# Reading the interface of a Mut7-C protein minibinder

A tyrosine sits on a loop of our target, offering both a flat ring to lean against and a hydroxyl for hydrogen bonding. The target is the ubiquitin Mut7-C domain-containing protein of Desulfosarcina ovata, and its partner is a helical minibinder of 71 residues. Every structure and binding verdict here comes from prediction, and none from measurement.

The target sequence: MKIRVRLYGTLGNDIPDHDRRTGKRVALPDGSKVSDLIAHLSIPPGKIGIITVDGNLAKAFDTLFEGNYVCMYHPIAGG

The starting binder: DNHGLSREEMRDLFRVLAKNVKDGLKDPEKRAEVKRIQRQLDSPLSDAEFERLFRRYVRVVAKAFGLSIHQ

Computed backbone of the complex, before any changes:
Amino acid sequence: MKIRVRLYGTLGNDIPDHDRRTGKRVALPDGSKVSDLIAHLSIPPGKIGIITVDGNLAKAFDTLFEGNYVCMYHPIAGG
Amino acid sequence: DNHGLSREEMRDLFRVLAKNVKDGLKDPEKRAEVKRIQRQLDSPLSDAEFERLFRRYVRVVAKAFGLSIHQ
């Protein structure tokens, strides 16, 4: 299945072919979860905060489907 | 300091969270808390005040939906 991921802030700086505004198209096995996407991108889970799938708040164990648009944001770290 | 999010990106996150609150947060106490923070974010704020309040907003919304920040 093919999905699009957008990594906000600096999350995508080291991700090949990721554009901060338009994201990256990613191919995953059918039945893959949000956590599988994170592992595919090699992003440490502790660097990710809010996740949405097609504009809906999501959890790491949620299943992804063909054509989903996934957004990931930095965690709520202190400032 | 935005800790990596631009102002446009913070606006995007605010917008998507506000939609999820409007469409899916039913608890009256949690909705009231979120709405209070939303009104404060619309007021004139220093950059430091805005960042503190925005982080609180995100945390409160995430907690209201049962989300772990570090899932």
């Amino acid at each position: 299945m093919k999905i699009r991921v957008r990594l906000y802030g600096t999350l995508g700086n080291d991700i090949p072919d990721h554009d901060r505004r338009t994201g990256k198209r990613v191919a995953l096995p059918d039945g893959s979860k949000v956590s599988d996407l994170i592992a595919h991108l090699s992003i440490p889970p502790g660097k990710i905060g809010i996740i949405t799938v097609d504009g809906n708040l999501a959890k790491a164990f949620d299943t992804l489907f063909e054509g989903n648009y996934v957004c990931m944001y930095h965690p709520i770290a202190g400032g | 300091d935005n800790h990596g999010l631009s102002r446009e990106e913070m606006r995007d996150l605010f917008r998507v969270l506000a939609k999820n609150v409007k469409d899916g947060l039913k608890d009256p106490e949690k909705r009231a808390e979120v709405k209070r923070i939303q009104r404060q974010l619309d007021s004139p704020l220093s950059d430091a005040e805005f960042e503190r309040l925005f982080r609180r907003y995100v945390r409160v919304v995430a907690k209201a939906f049962g989300l772990s920040i570090h899932q």

That tyrosine is the target's Y8. Beside it lie the target's R6 and R20, then a strand surface bearing I50 and Y73, a loop carrying L57, and a tail running through I76. Mutations always refer to the binder. Each variant is built on and compared with the template, the best design so far.

## Helix 1 and its neighbours

Do S to H at position 6, L to K at 13 and L to M at 17 weaken binding? S6 grazes the target's R20, L13 rests on its I50 and Y73, and L17 on its L57. Yes, severely: the prediction cannot place this variant reliably. A lysine charge against a hydrophobic patch is the likeliest culprit, though it is not tested alone.

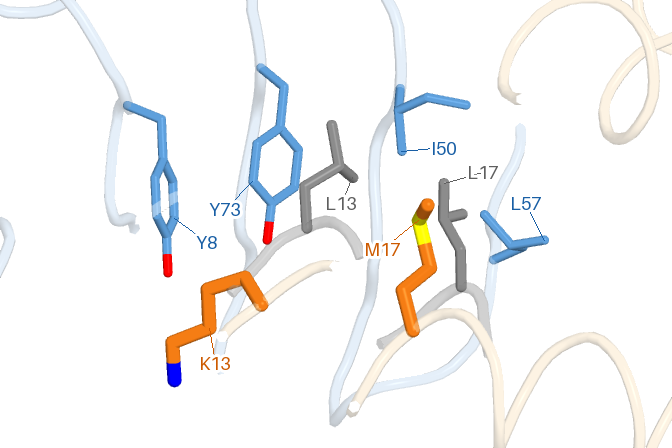
L to K at 13 and L to M at 17, overlaid on the template's pose near target I50, L57 and Y73, with old side chains gray, new ones orange and target residues blue. These views use one predicted model apiece and draw its polar contacts as dashes; the text follows the consensus of the predictions, so the two can differ.

Could E to M at position 9, with R to V at 59, give a tighter hold? E9 lies against the target's Y8, hydrogen-bonds to its G9 backbone and forms a salt bridge with its R20; R59 brushes its I76. No, the predicted hold stays similar, and the template stands. M9 touches the target's Y8, Y73, H74 and I76, and V59 its A77. The binder's E8 pairs with target R6, while its L5 leaves Y8. The new contacts may simply repay the lost ones.

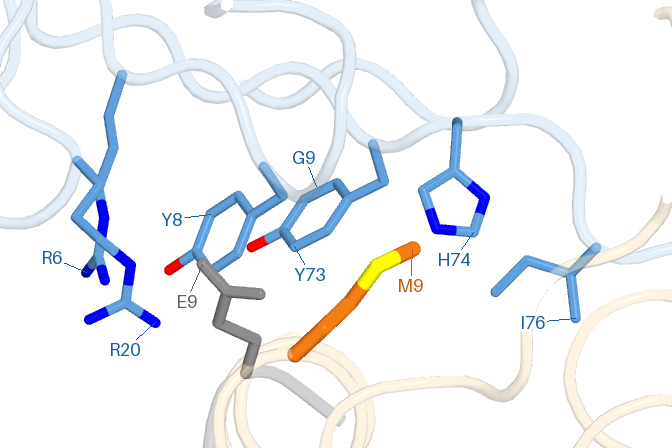
E to M at 9, among target Y8, R20, Y73, H74 and I76.

Do D to W at position 12 and L to F at both 13 and 67 favour binding or disfavour it? D12 pairs with the target's R6 and both touches and hydrogen-bonds to its Y8. L13 covers target I50 and Y73, and L67 target L57 and K59. They strongly disfavour it in the model, leaving no trustworthy arrangement. Tryptophan cannot replace the salt bridge, and the added rings may crowd the interface.

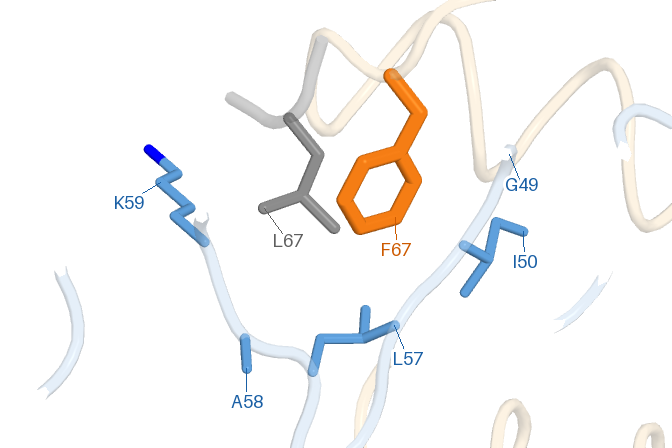
L to F at 67, near target I50, L57 and K59.

Is it bad news to change E to R at position 9, N to D at 20 and F to E at 65? E9 pairs with the target's R20, while the binder's N20 hydrogen-bonds to the backbone of target G55 and L57. N20 and F65 both touch that leucine. Yes, very bad news for predicted binding, with no dependable complex. Arginine would face arginine, and two acids would flank a leucine; either could be responsible.

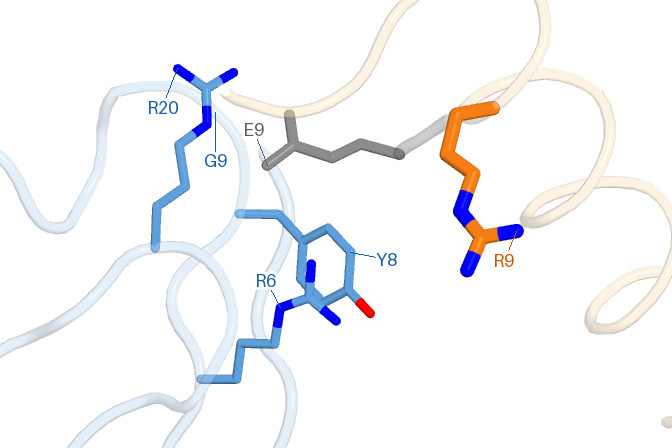
E to R at 9, overlaid on the template's pose near target R6, Y8 and R20.

## The binder's terminal loops

What is your best estimate for G to A at position 4 with L to V at 5? The G4 backbone hydrogen-bonds to the target's R20, and L5 sits against its Y8 and H74. Binding weakens, by this estimate. A4 makes only glancing contacts, V5 shifts to target I76, and the binder's D12 loses both R6 and Y8 on the target. Altering this loop apparently disturbs the neighbouring helix too.

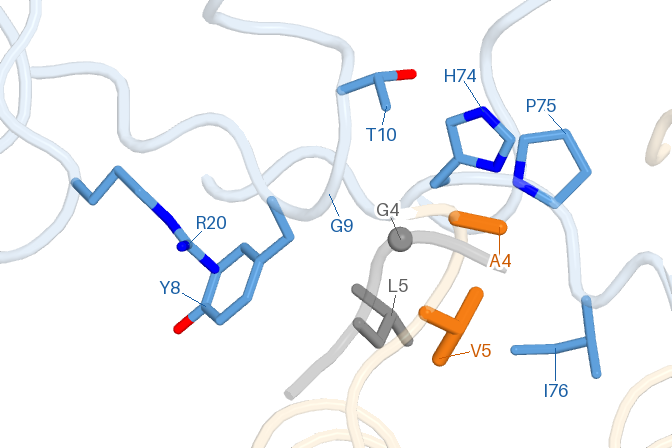
G to A at 4 and L to V at 5, near target Y8, R20, H74 and I76.

What do F to Y at position 65, I to P at 69 and H to N at 70 do to affinity? F65 leans on the target's L57, I69 skims its P75 and I76, and H70 has no lasting partner. They lower predicted affinity. Y65 keeps its contact, P69 meets target P75, and N70 stays free. However, the binder's L17 slides from target L57 to I50, and its V16 and L67 lose target G55 and K59, suggesting a less snug fit.

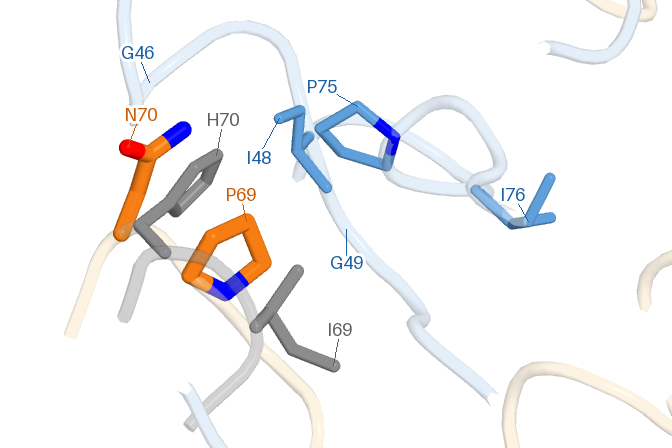
I to P at 69 and H to N at 70, near target I48, P75 and I76.

Do D to S at position 1 and H to N at 3 weaken binding? D1 has no regular contact, and H3 only brushes the target's H74. No, they strengthen predicted binding, and this variant becomes the template. Neither new residue holds the target steadily, so the contacts leave the gain unexplained.

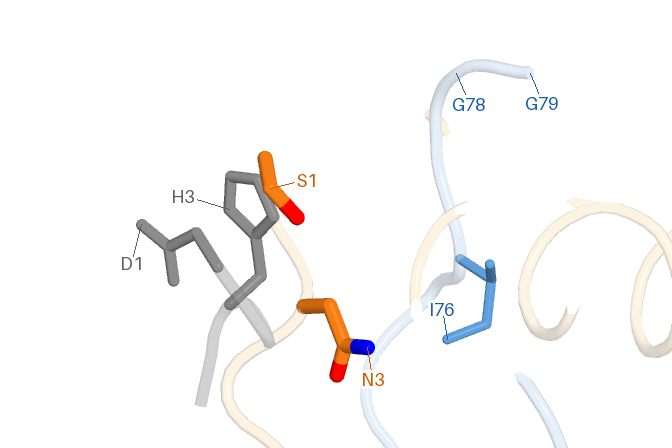
D to S at 1 and H to N at 3, with target I76, G78 and G79.

Could N to Y at position 2, L to W at 17 and H to A at 70 tighten the hold? N2 grazes the target's A77, L17 rests on its L57, and H70 now skims its P45, G46 and I48. No, the predicted hold is far looser, and the binder's position is uncertain. As the other two sites are peripheral, suspicion falls on tryptophan's bulk at 17.

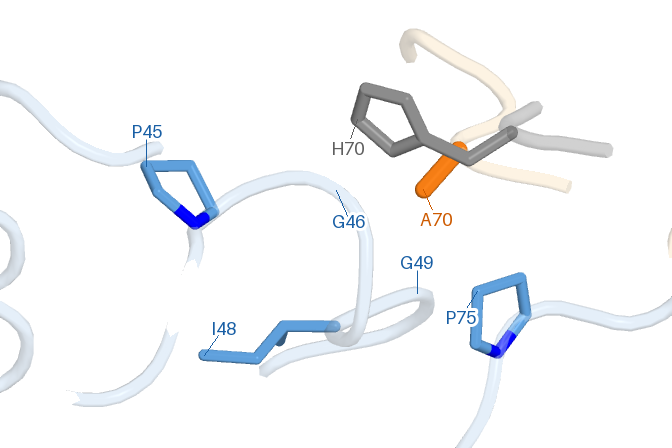
H to A at 70, overlaid on the template's pose near target P45, G46 and I48.

Do N to A at position 2 and L to M at 5 favour binding or disfavour it? N2 lightly touches the target's A77, and L5 here meets its Y8 and Y73. Neither, the prediction suggests, so the template stays. A2 is free, M5 keeps target Y8, and the binder's N3 gains a hydrogen bond to the target's P75 backbone. Methionine seems long and greasy enough to stand in for leucine.

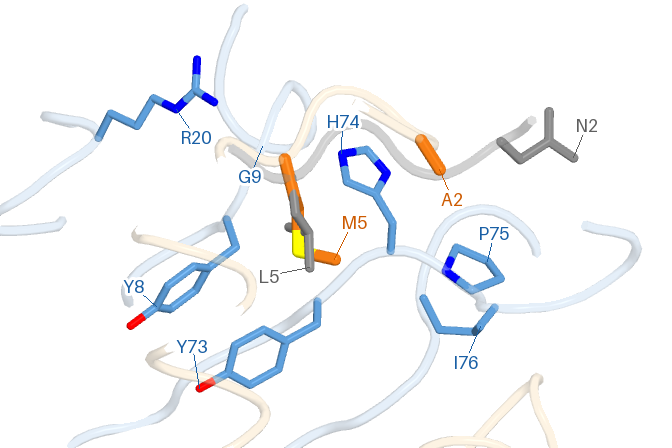
L to M at 5 and N to A at 2, near target Y8, Y73 and P75.

## The helices and the target's L57 loop

Is it bad news to change N to A at position 2, F to A at 14 and V to A at 34? N2 just reaches the target's A77; F14 in helix 1 and V34 in helix 2 make no sustained target contact. No, it is good news for predicted binding, and all three pass into the template. The alanines themselves stay out of contact, but the binder's N3 bonds to the target's P75 backbone, L17 adds target I50, and K19 hydrogen-bonds to target N56. Smaller side chains may let the helices settle differently, though no single mutation can take the credit.

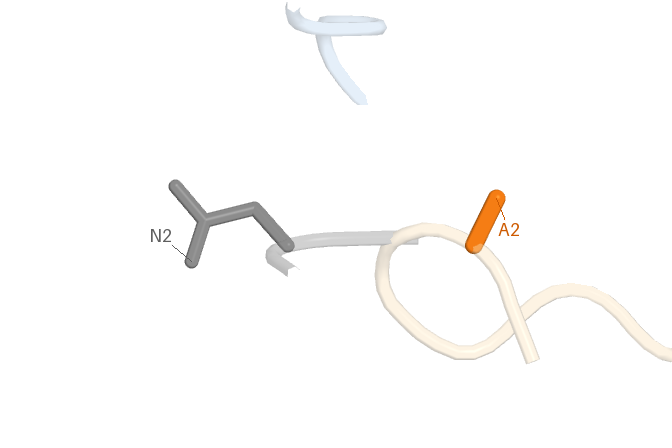
N to A at 2, with the old binder overlaid on the new pose and no target residue close enough to draw.

Would you estimate that L to S at position 5, F to L at 65 and L to V at 67 strengthen, weaken or preserve binding? L5 covers the target's Y8 and H74, F65 its L57, and L67 its L57 and K59. They weaken it, by this estimate. S5 and L65 barely reach the target, and V67 keeps only L57. All three side chains shrink, probably giving up hydrophobic contact at both ends of the site.

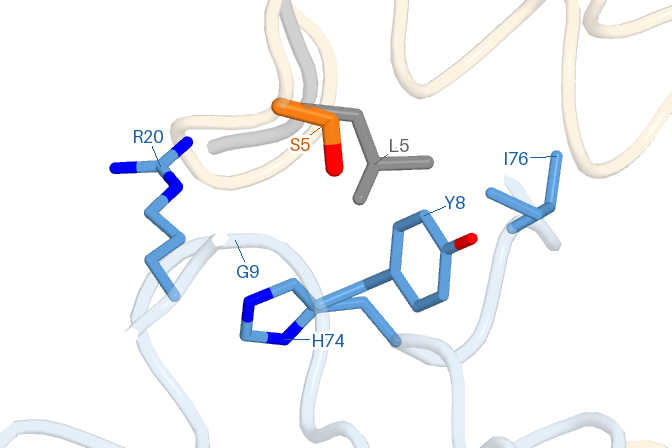
L to S at 5, near target Y8, G9, R20 and H74.

What do L to K at position 17, F to L at 54 and Q to R at 71 do to affinity? L17 spans the target's I50 and L57, F54 touches its I76, and Q71 skims its P45, I48 and G49. They lower predicted affinity sharply, and no credible complex emerges. Burying lysine between two hydrophobic side chains is plausibly the main cost.

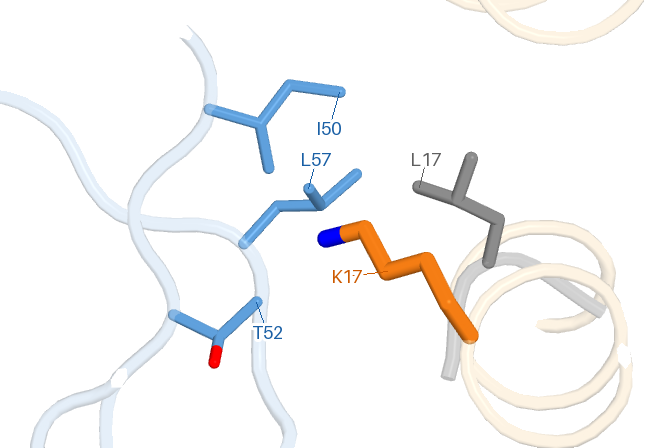
L to K at 17, overlaid on the template's pose near target I50, T52 and L57.

Do L to T at position 5, N to H at 20 and R to V at 59 weaken binding? L5 lies on the target's Y8 and H74, N20 bonds to its G55 and L57 backbone, and R59 grazes its G78. Yes, greatly, in the model. T5 hardly makes contact and V59 makes none that lasts. H20 touches target N56 and L57 but keeps only the L57 hydrogen bond, while the binder's V16 loses target T52 and G55. Since V59 appeared earlier in a neutral variant, positions 5 and 20 are the likelier causes.

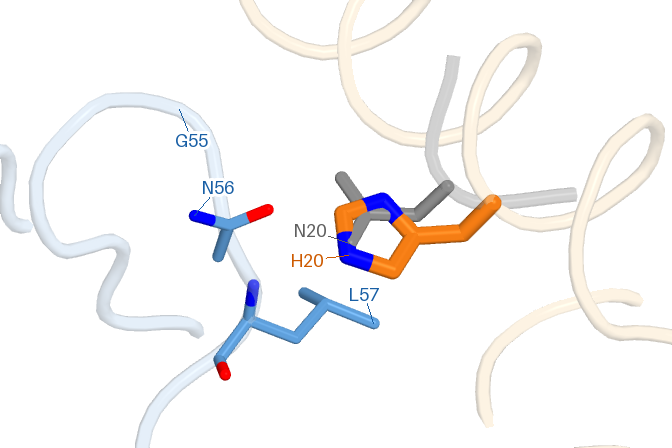
N to H at 20, beside target G55, N56 and L57.

## Helix 3 and the target's tail

Could V to A at position 16, R to W at 55 and L to E at 67 give a tighter hold? V16 fits against the target's T52 and G55, and L67 against its L57 and K59. The binder's R55 lies along target I76, G78 and G79 and hydrogen-bonds to the A77 backbone. No, the modelled hold is much looser, with no convincing placement. Lost packing at 16, a rigid ring at 55 and a charge beside the target's leucine could each contribute.

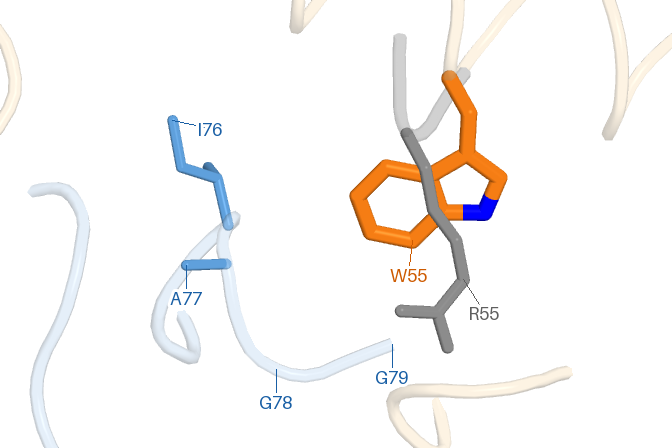
R to W at 55, beside target I76, A77, G78 and G79.

Do F to Y at position 54, F to T at 65 and L to I at 67 favour binding or disfavour it? F54 meets the target's I76, F65 its L57, and L67 its L57 and K59. They disfavour it heavily in the prediction. Y54 and T65 disengage, I67 keeps only target L57, and the binder's V16, L17 and K19 each lose a contact. Helix 3 may therefore help keep helix 1 seated.

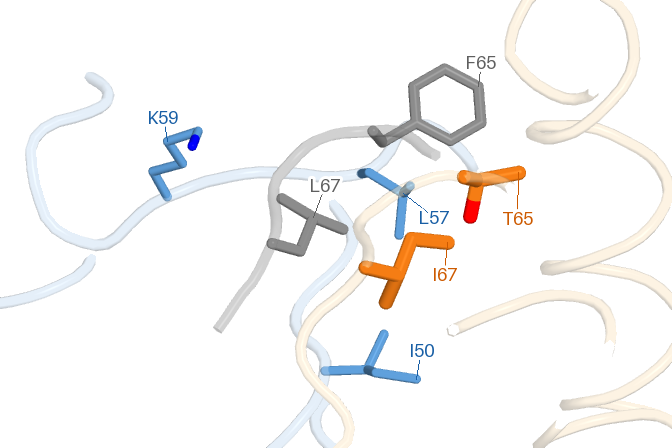
F to T at 65 and L to I at 67, near target I50, L57 and K59.

Is V to I at position 16, with R to F at 55, bad news? V16 touches the target's T52 and G55, and R55 follows its tail from I76 to G79. Yes, predicted binding falls steeply. I16 keeps both partners, but F55 retains only target I76, and the binder's N3, L17 and F54 lose interactions. Phenylalanine cannot donate arginine's hydrogen bond, which may matter, though extra bulk at 16 is not excluded.

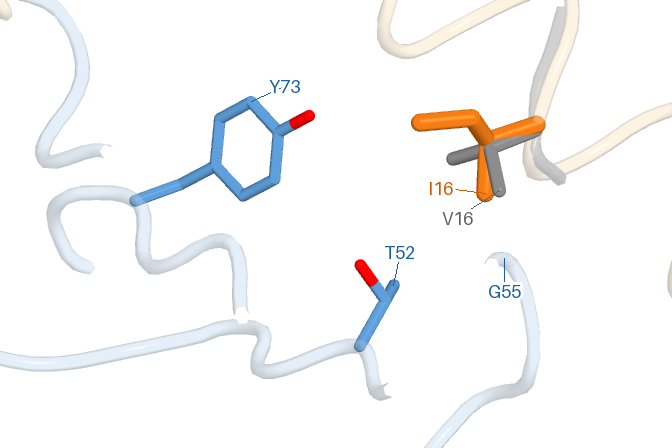
V to I at 16, near target T52, G55 and Y73.

What is your estimate for L to Y at position 13, R to Y at 55 and Q to W at 71? L13 rests on the target's I50 and Y73, R55 runs along its tail, and Q71 brushes its P45, I48 and G49. Binding weakens greatly, by this estimate. Y13 keeps its partners, Y55 holds only target I76, and W71 finds no steady partner. The binder's N-terminal loop rearranges, and its D12 loses the hydrogen bond to target Y8. Again, a ring seems a poor substitute for arginine's flexible reach.

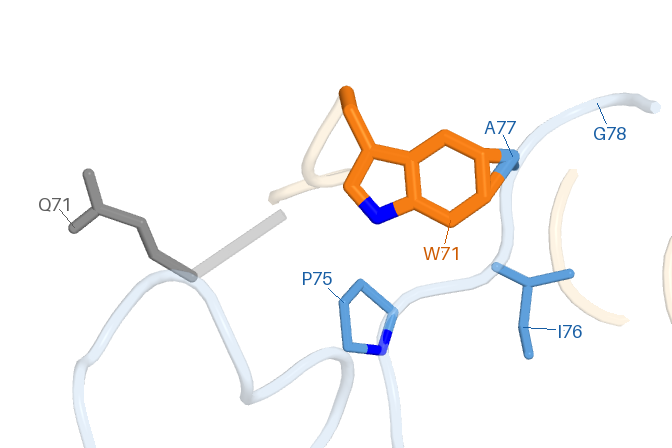
Q to W at 71, with the old binder overlaid on the new pose near target P75, I76, A77 and G78.

## The rim around the target's N56

What do K to V at position 19, N to T at 20 and F to M at 65 do to affinity? K19 hydrogen-bonds to the target's N56, N20 to its G55 and L57 backbone, and F65 leans on L57. They lower predicted affinity drastically, leaving the binder without a reliable position. Valine cannot make lysine's bond, threonine may be too short to replace asparagine, and both are β-branched residues that tend to strain helices.

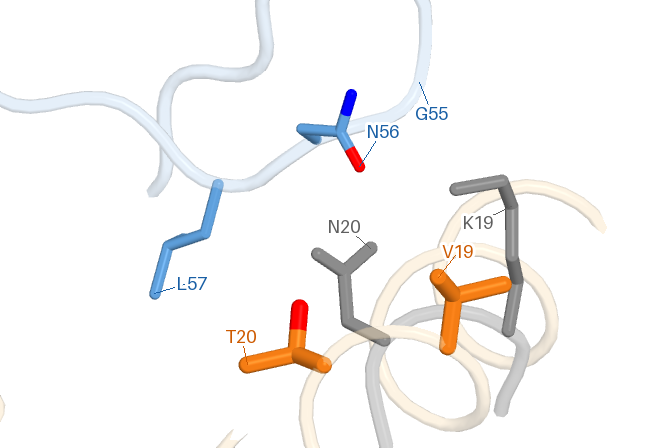
K to V at 19 and N to T at 20, near target G55, N56 and L57.

## What this target wants

The best design carries D to S at position 1, N to A at 2, H to N at 3, F to A at 14 and V to A at 34, and its interface is predicted with confidence.

Its sequence: SANGLSREEMRDLARVLAKNVKDGLKDPEKRAEAKRIQRQLDSPLSDAEFERLFRRYVRVVAKAFGLSIHQ

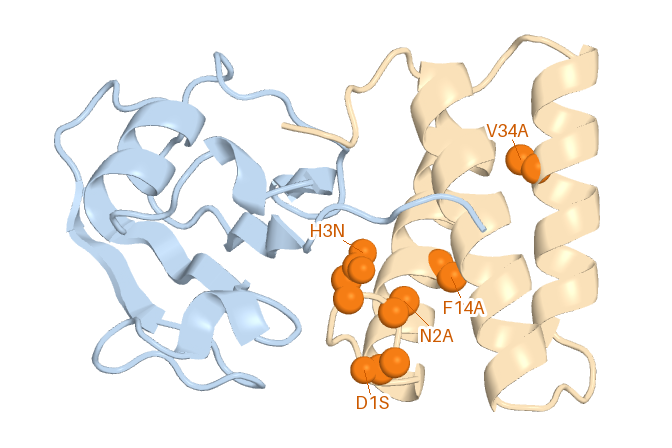
The final complex, with the target pale blue, the binder pale orange and side chains that differ from the start as orange spheres.

Because mutations came in groups, the preferences at individual positions are inferences. The predictions favour a hydrophobic centre: leucines at binder positions 13 and 17 over the target's I50, Y73 and L57, with valine at 16 against its T52 and G55. The binder's F65 and L67 also cover target L57, while its F54 and V58 meet target I76.

Around the target's Y8, they favour keeping the binder's G4, a long hydrophobic residue such as leucine or methionine at 5, and D12 paired with target R6. Position 9 seems to accept either glutamate, for target R20, or methionine. Elsewhere the binder's N3, K19, N20 and R55 supply hydrogen bonds, mostly to the target's backbone.

The predicted gains come from smaller side chains at positions that originally made little or no contact. The changes to avoid are charges or large rings in the hydrophobic centre, short side chains at 5 or 65, and aromatic replacements for the arginine at 55.